# A nanobody against a Leptospiraceae anti-sigma factor antagonist

The target is an anti-sigma factor antagonist from a Leptospiraceae bacterium, or possibly one domain of it: MSSDFNEEAEILSVVIQSGELLAIRLNEDLKMENAPEFFEGFQQALEDTHSTVVVDFSRIRFVDSSGVGILLKCAHSIRNRGGRFRILGLSRALLSVFKLAGLLKIFEVMENEQAQKEYPALFE

The starting binder is a nanobody (VHH): QVQLVEYGGGSVQAGGYLRLSCVASGSIGSIFIVGWYRQAPGKERELVASIFGGITTYYADSVKGRFTISRDNAKNTVYLQMNSLKPEDTAVYYCAAIFRGRFYELYWGQGTQVTVSS

The two are predicted to dock like this:
């Protein structure tokens, strides 16, 4: 279904929600004004069976400190249940922000080639 | 022109404390994110602490509980409070920043020497 809704632009799309994997894609830059909406959508998509969460950043170019805070909250909740929290699709600019923020030690940031191999549905 | 300048380095005995500051100047906007790095002789530069907005996002394991990063937005200044200093903390300390108007440009200070003697 297209994102012309009415509903409009959703902050995230669920791309894979089966087995042990939840893969979601961010559709808007993650900022203070939409970080709570992202968290709600994430919580609604997350199931007890999911042990790996993948967040696709390929459509966005900006994250503020509130956005990073929500991502940390999500990552901690997954890691506390023994799961993995992975990120792919970072632009060069966002990668620089993530590096300076020390987030590469917290998030498993995937190289594009690995991500395409492991999660081809995100690249269709 | 954007300049980052570190202040507060010096020599101190083990167990002592220092407070470093990183002052940003120039007409580029407010600090978006700042990290403190250090480089000991013969070693690679390592990230020590970082702050993004009002959120501390990282401390290196070797400094957790001893170092505190903080920010004064009014002065466009970031601080690194270093307590219980050890000889292993001896290094040149650099601040690095990304500014709101220059999202993908990383700026570095010139560094300040910290020497901790036993």
């Amino acid at each position: 279904m297209s994102s012309d809704f009415n509903e409009e632009a959703e902050i995230l799309s669920v791309v894979i929600q089966s087995g042990e994997l939840l893969a979601i894609r961010l559709n808007e830059d993650l900022k203070m004004e939409n970080a709570p909406e992202f968290f709600e959508g994430f919580q609604q998509a997350l199931e007890d069976t999911h042990s790996t969460v993948v967040v696709d950043f390929s459509r966005i170019r900006f994250v503020d400190s509130s956005g990073v805070g929500i991502l940390l909250k999500c990552a901690h909740s997954i890691r506390n249940r023994g799961g993995r929290f992975r990120i792919l699709g970072l632009s060069r600019a966002l990668l620089s922000v993530f590096k300076l923020a020390g987030l590469l030690k917290i998030f498993e940031v995937m190289e594009n080639e690995q991500a395409q191999k492991e999660y081809p549905a995100l690249f269709e | 022109q954007v300049q980052l300048v570190e202040y507060g380095g010096g020599s101190v005995q083990a167990g002592g404390y220092l407070r470093l500051s990183c002052v940003a100047s120039g007409s580029i906007g407010s600090i978006f994110i700042v990290g403190w790095y250090r480089q000991a002789p013969g070693k690679e530069r390592e990230l020590v602490a970082s702050i993004f907005g009002g959120i501390t996002t990282y401390y290196a394991d070797s400094v957790k509980g001893r170092f505190t990063i903080s920010r004064d937005n009014a002065k466009n200044t970031v601080y690194l409070q270093m307590n219980s200093l050890k000889p292993e903390d001896t290094a040149v300390y650099y601040c690095a920043a990304i500014f709101r108007g220059r999202f993908y440009e990383l700026y570095w200070g010139q560094g300040t020497q910290v020497t901790v003697s036993s």

The site on the target combines a loop bearing Phe62 and Asp64, a helical stretch with Ser65, Val68 and Leu72, and another with Ala93, Val97, Leu100 and Ala101, followed by Gly102 and Lys105. Much of this surface is nonpolar. Residues are numbered sequentially along each chain, not by an antibody scheme.

All structures here are computed, and all effects on binding are predicted by scoring them, not measured. Each variant is built on and compared with the best design so far, called the reference.

## CDR2 and CDR3 across the site

The variant I98Q/R100V changes CDR3, where Ile98 rests against target Val97 and Leu100, and Arg100 grazes target Phe62. The pair is expected to reduce affinity, and the binder cannot be placed with confidence. A polar glutamine probably suits that nonpolar patch poorly, although the effects of the two swaps cannot be separated.

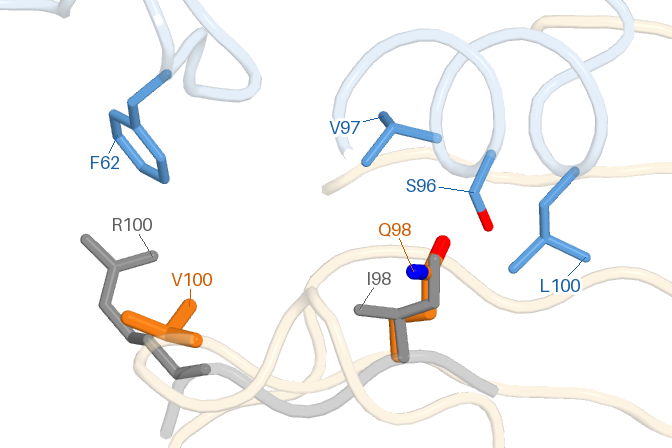
I98Q/R100V is shown near target Phe62, Ser96, Val97 and Leu100, with old side chains gray, new ones orange and target residues blue. Throughout, dashed lines are the polar contacts of just the one model drawn; some don't hold up in repeat predictions, and the text doesn't count them.

In CDR2, F52S replaces a ring that lies against target Asp64, Ser65, Val68 and Val97. This swap is predicted to diminish binding sharply. No reliable pose emerges, plausibly because serine is too small and polar to fill the space between the two helical stretches.

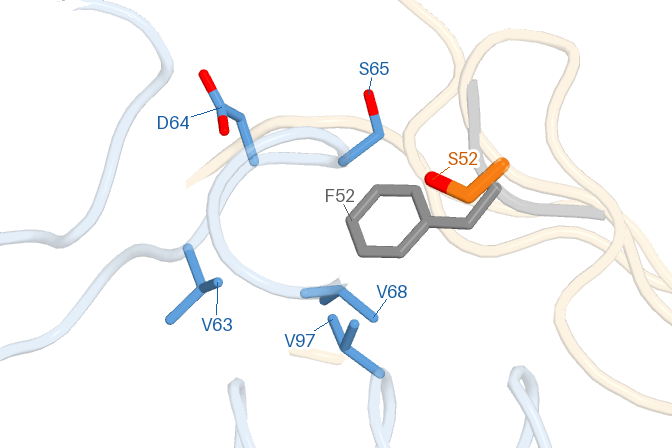
F52S is laid onto the earlier design's pose, beside target Asp64, Ser65, Val68 and Val97.

Further along CDR2, Y58T shortens a side chain that meets target Gly102 and Lys105. It is predicted to be strongly deleterious, and the pose is uncertain. A flat ring can cover both a glycine and the hydrocarbon part of a lysine, and threonine likely lacks that reach.

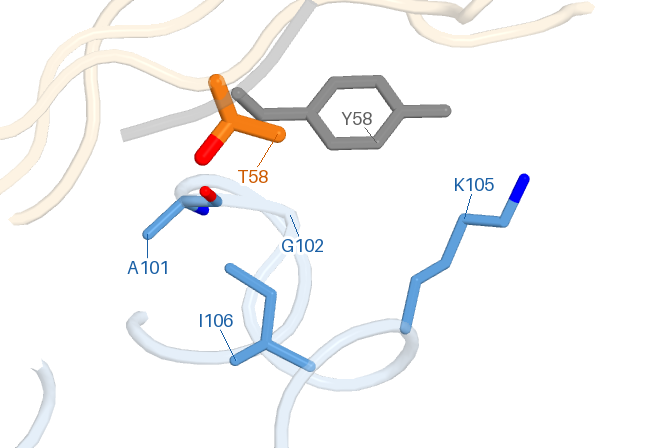
Y58T is laid onto the earlier design's pose, near target Ala101, Gly102, Lys105 and Ile106.

F103L alters the CDR3 residue that touches target Phe62 and Ala93. The swap is predicted to be neutral. Leucine keeps only the Phe62 contact, which suggests that a smaller nonpolar group is enough here. The starting design remains the reference.

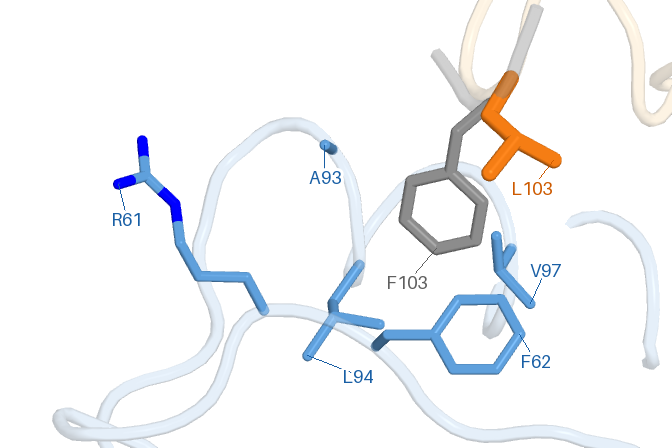
F103L appears with target Arg61, Phe62, Ala93, Leu94 and Val97.

## CDR1 and CDR2 around target Val97

I33V removes one carbon from a CDR1 side chain that sits against target Leu100 and Ala101. It is expected to enhance affinity and becomes the reference. Valine keeps both partners, and binder Phe52 now reaches target Ala101. Meanwhile, binder Ser50 loses its hydrogen bond to that alanine's backbone, binder Thr57 stops packing against the alanine, and binder Ile55 leaves target Ser65. The shorter side chain may let its neighbors settle more comfortably, but the contacts alone do not explain the gain.

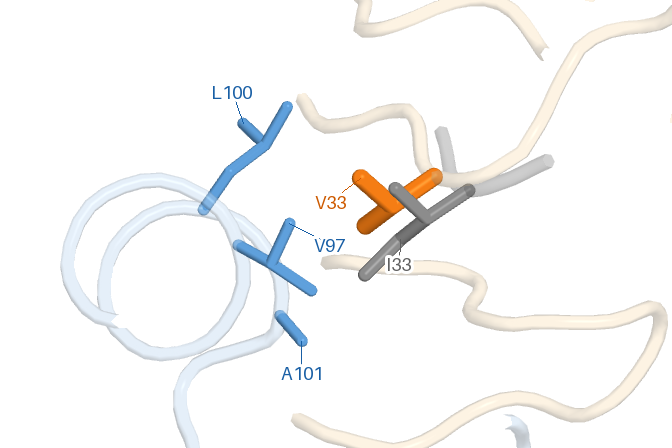
I33V is shown with target Val97, Leu100 and Ala101.

F52L puts leucine in place of the ring that now touches target Asp64, Ser65, Val68, Val97 and Ala101. Predicted binding is about unchanged, and the swap is not kept. Leucine still meets target Ser65, Val68 and Ala101. Set beside F52S, this suggests that the position needs nonpolar bulk more than aromaticity.

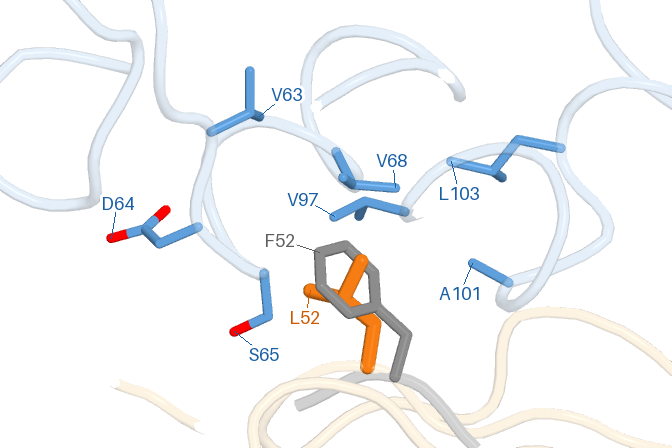
F52L is shown among target residues including Asp64, Ser65, Val68, Val97 and Ala101.

F32L makes the same exchange in CDR1, where the reference's Phe32 contacts target Phe62 and Val97. The variant is level by the score, so the reference stands. Leucine retains target Phe62 but gives up Val97, while binder Ile55 regains target Ser65, and these changes may offset each other.

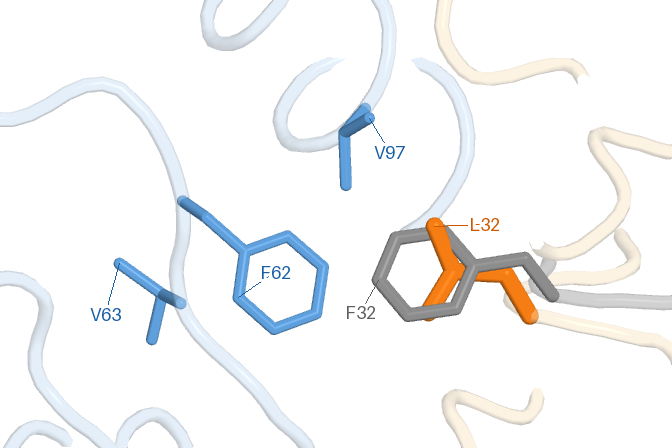
F32L appears beside target Phe62, Val63 and Val97.

## Positions facing target Leu100

G35T adds a side chain at a CDR1 glycine that only brushes target Leu100. It is expected to reduce affinity greatly, and no dependable pose is found. A branched threonine may take up room that the target's leucine needs.

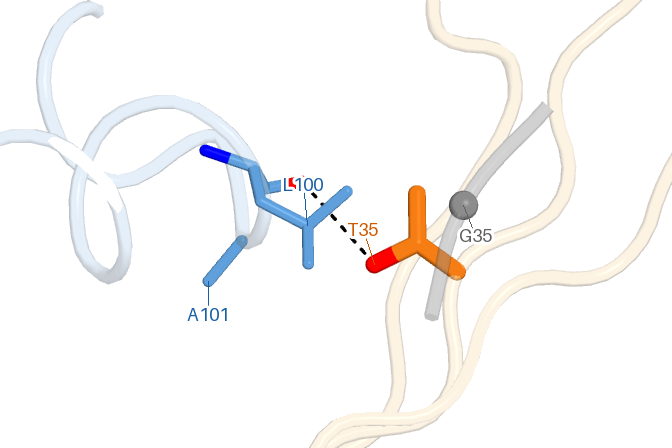
G35T is shown with target Leu100 and Ala101.

A97Y enlarges a CDR3 alanine that also lies just within reach of target Leu100. The variant is far inferior by the score. The tyrosine finds no stable partner on the target, and the pose shifts. Binder Phe32 moves from target Phe62 to Val63, Ser65 and Val68, while target Leu100 loses its contact with binder Val33 and its backbone hydrogen bond with binder Ser50. The ring probably cannot fit within the original arrangement.

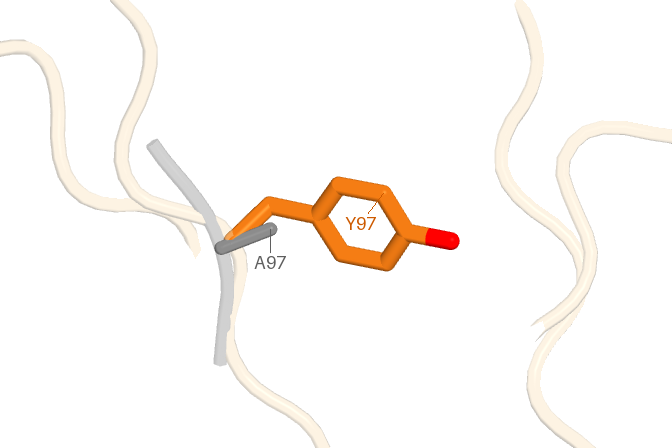
A97Y is shown with the old binder laid onto the new pose and no target residue close enough to be drawn.

## CDR2 and CDR3 along the helices

T56I/F103I introduces isoleucine into both CDR2 and CDR3, replacing residues that have no persistent target contact in the current reference. The pair is predicted to boost binding, and both swaps are carried forward. Binder Ile56 meets target Ser65 and Val68, and binder Ile103 meets target Phe62. Target Ala101, however, loses its packing with binder Ser50 and its backbone hydrogen bond with binder Thr57. The added nonpolar contact likely outweighs these losses, though neither swap can be credited alone.

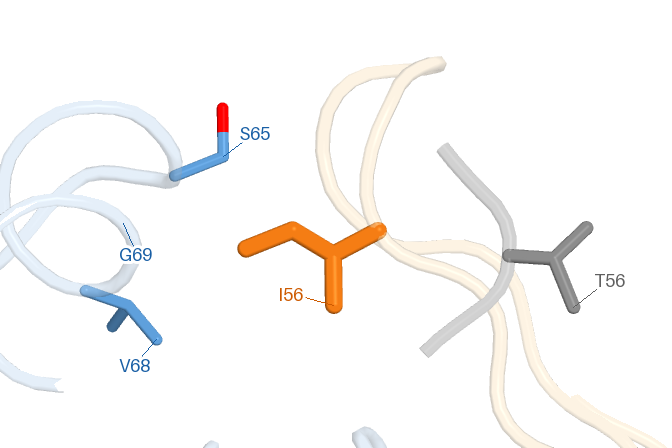
T56I is shown with target Ser65, Val68 and Gly69.

S50I replaces the CDR2 serine that hydrogen bonds to the backbone of target Leu100. The swap is predicted to be highly deleterious, and the binder's placement becomes unclear. Isoleucine has no hydroxyl and is much larger, so a lost bond, crowding or both could be responsible.

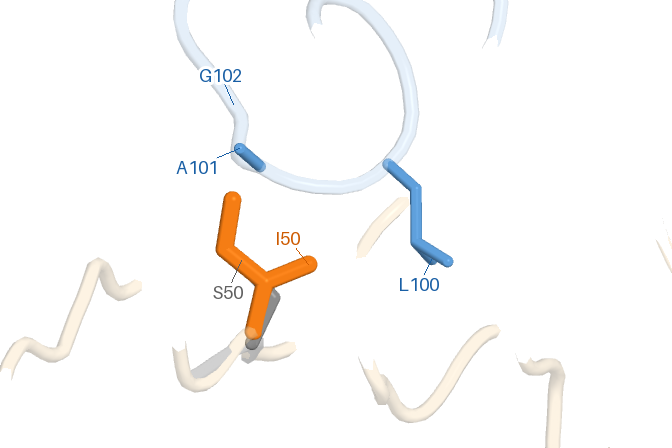
S50I is laid onto the earlier design's pose, next to target Leu100, Ala101 and Gly102.

Y104G removes a CDR3 ring that leans on target Ala93. The change is predicted to be beneficial and enters the reference. Glycine hardly reaches that alanine, so the contacts offer no clear explanation. Less bulk or a freer backbone may help the loop fit.

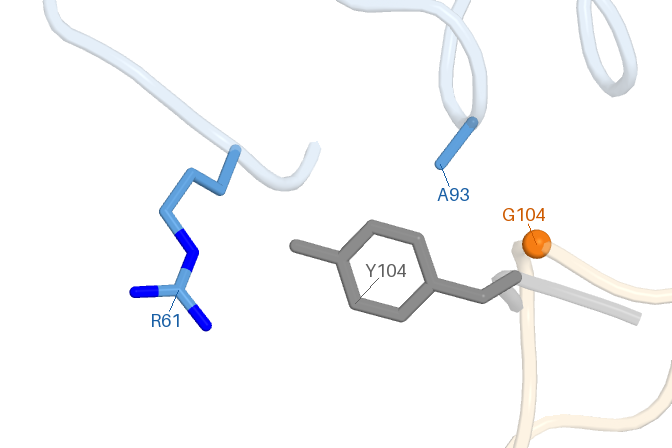
Y104G appears with target Arg61 and Ala93.

G53T changes a CDR2 glycine that skims target Ser65. This variant is inferior by the score. Threonine makes the same marginal contact, while binder Phe32 loses touch with target Asp64. Glycine may allow a loop shape that a branched residue resists.

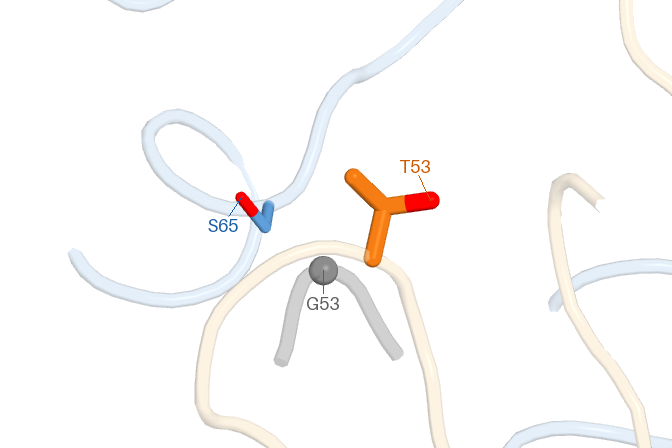
G53T is shown beside target Ser65.

## The CDRs around target Asp64 and Ala93

F52Y/G104I adds a hydroxyl to the binder ring that touches target Asp64, Ser65, Val68, Val97 and Ala101, and enlarges the glycine that grazes target Ala93. Together the swaps are predicted to diminish binding greatly. Binder Tyr52 keeps the old partners, adds target Leu103 and hydrogen bonds to the backbone of target Val63, while binder Ile104 meets target Ala93 and Val97. Binder Thr57 and Leu106 gain contacts too.

Against these gains, target Leu100 loses its packing with binder Leu47 and its backbone hydrogen bond with binder Ser50, and binder Ile56 leaves target Ser65. Those losses, or the cost of burying a hydroxyl, may dominate, but neither swap is tested alone.

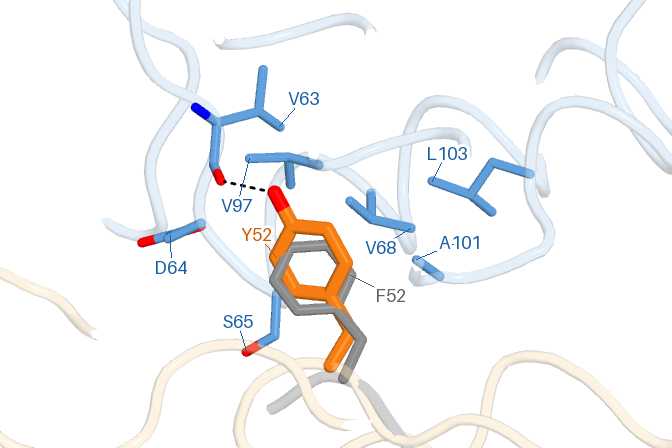
F52Y is shown among target residues including Val63, Asp64, Val68, Val97 and Leu103.

F52L/G101R replaces the same phenylalanine, with the same partners, along with a CDR3 glycine that has no lasting target contact. The pair is predicted to be neutral and is not adopted. Binder Leu52 again keeps target Ser65, Val68 and Ala101, consistent with leucine being an adequate substitute, and binder Arg101 finds no steady partner.

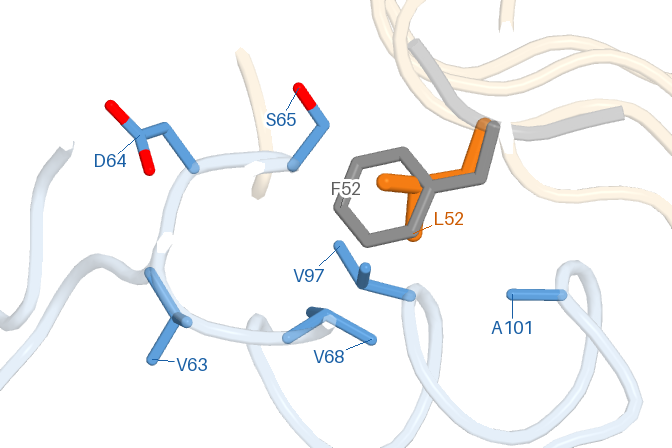
F52L appears with target Val63, Asp64, Ser65, Val68, Val97 and Ala101.

F32L returns on the present reference, where binder Phe32 touches target Phe62, Asp64 and Val97. Expected affinity stays about the same, and phenylalanine is retained. Leucine gives up only target Asp64, and binder Ile103 picks up target Leu94. As before, a sizeable nonpolar side chain seems sufficient.

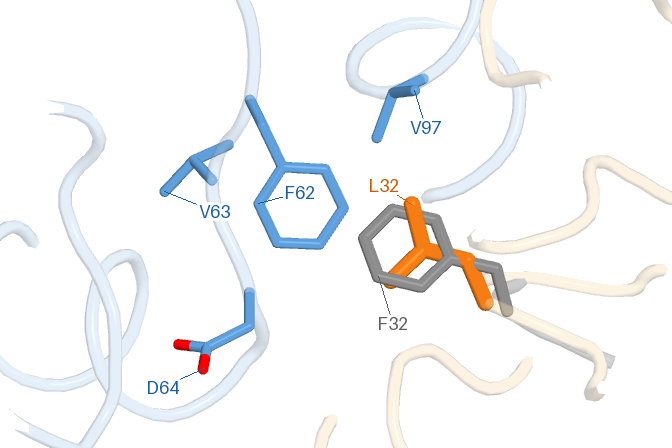
F32L is shown with target Phe62, Val63, Asp64 and Val97.

## The whole interface

The best design carries I33V/T56I/F103I/Y104G. It is far superior to the start by the score, and its interface is predicted with confidence.

Its sequence is: QVQLVEYGGGSVQAGGYLRLSCVASGSIGSIFVVGWYRQAPGKERELVASIFGGIITYYADSVKGRFTISRDNAKNTVYLQMNSLKPEDTAVYYCAAIFRGRIGELYWGQGTQVTVSS

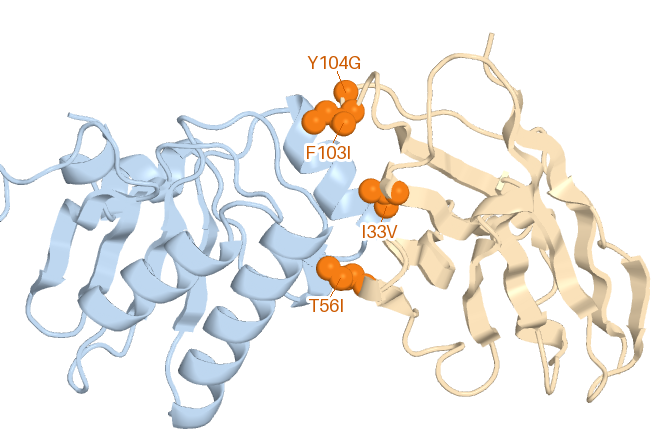
The final complex has the target in pale blue and the binder in pale orange, with side chains that differ from the start as orange spheres.

The predictions favor a mostly nonpolar binder surface fitted closely around target Leu100. Binder Val33 and Ile98 surround that residue together with framework Tyr37 and Leu47, while the small, polar binder Ser50 hydrogen bonds to the backbone of target Leu100 and Ala101. Nearby, binder Tyr58 supplies a ring against target Gly102 and Lys105.

At binder positions 32 and 52, the predictions accept either phenylalanine or leucine. Binder Ile56 and Ile103 are favored as a pair, the first lying against target Ser65, Val68 and Leu72, and the second against target Phe62 and Ala93.

Elsewhere in the binder, the predictions favor staying small, with glycine at 35, 53 and 104 and alanine at 97. They argue against small polar residues at 52 or 58, against isoleucine in place of Ser50, and against the pairs I98Q/R100V and F52Y/G104I. Above all, they disfavor enlarging the small residues that face target Leu100.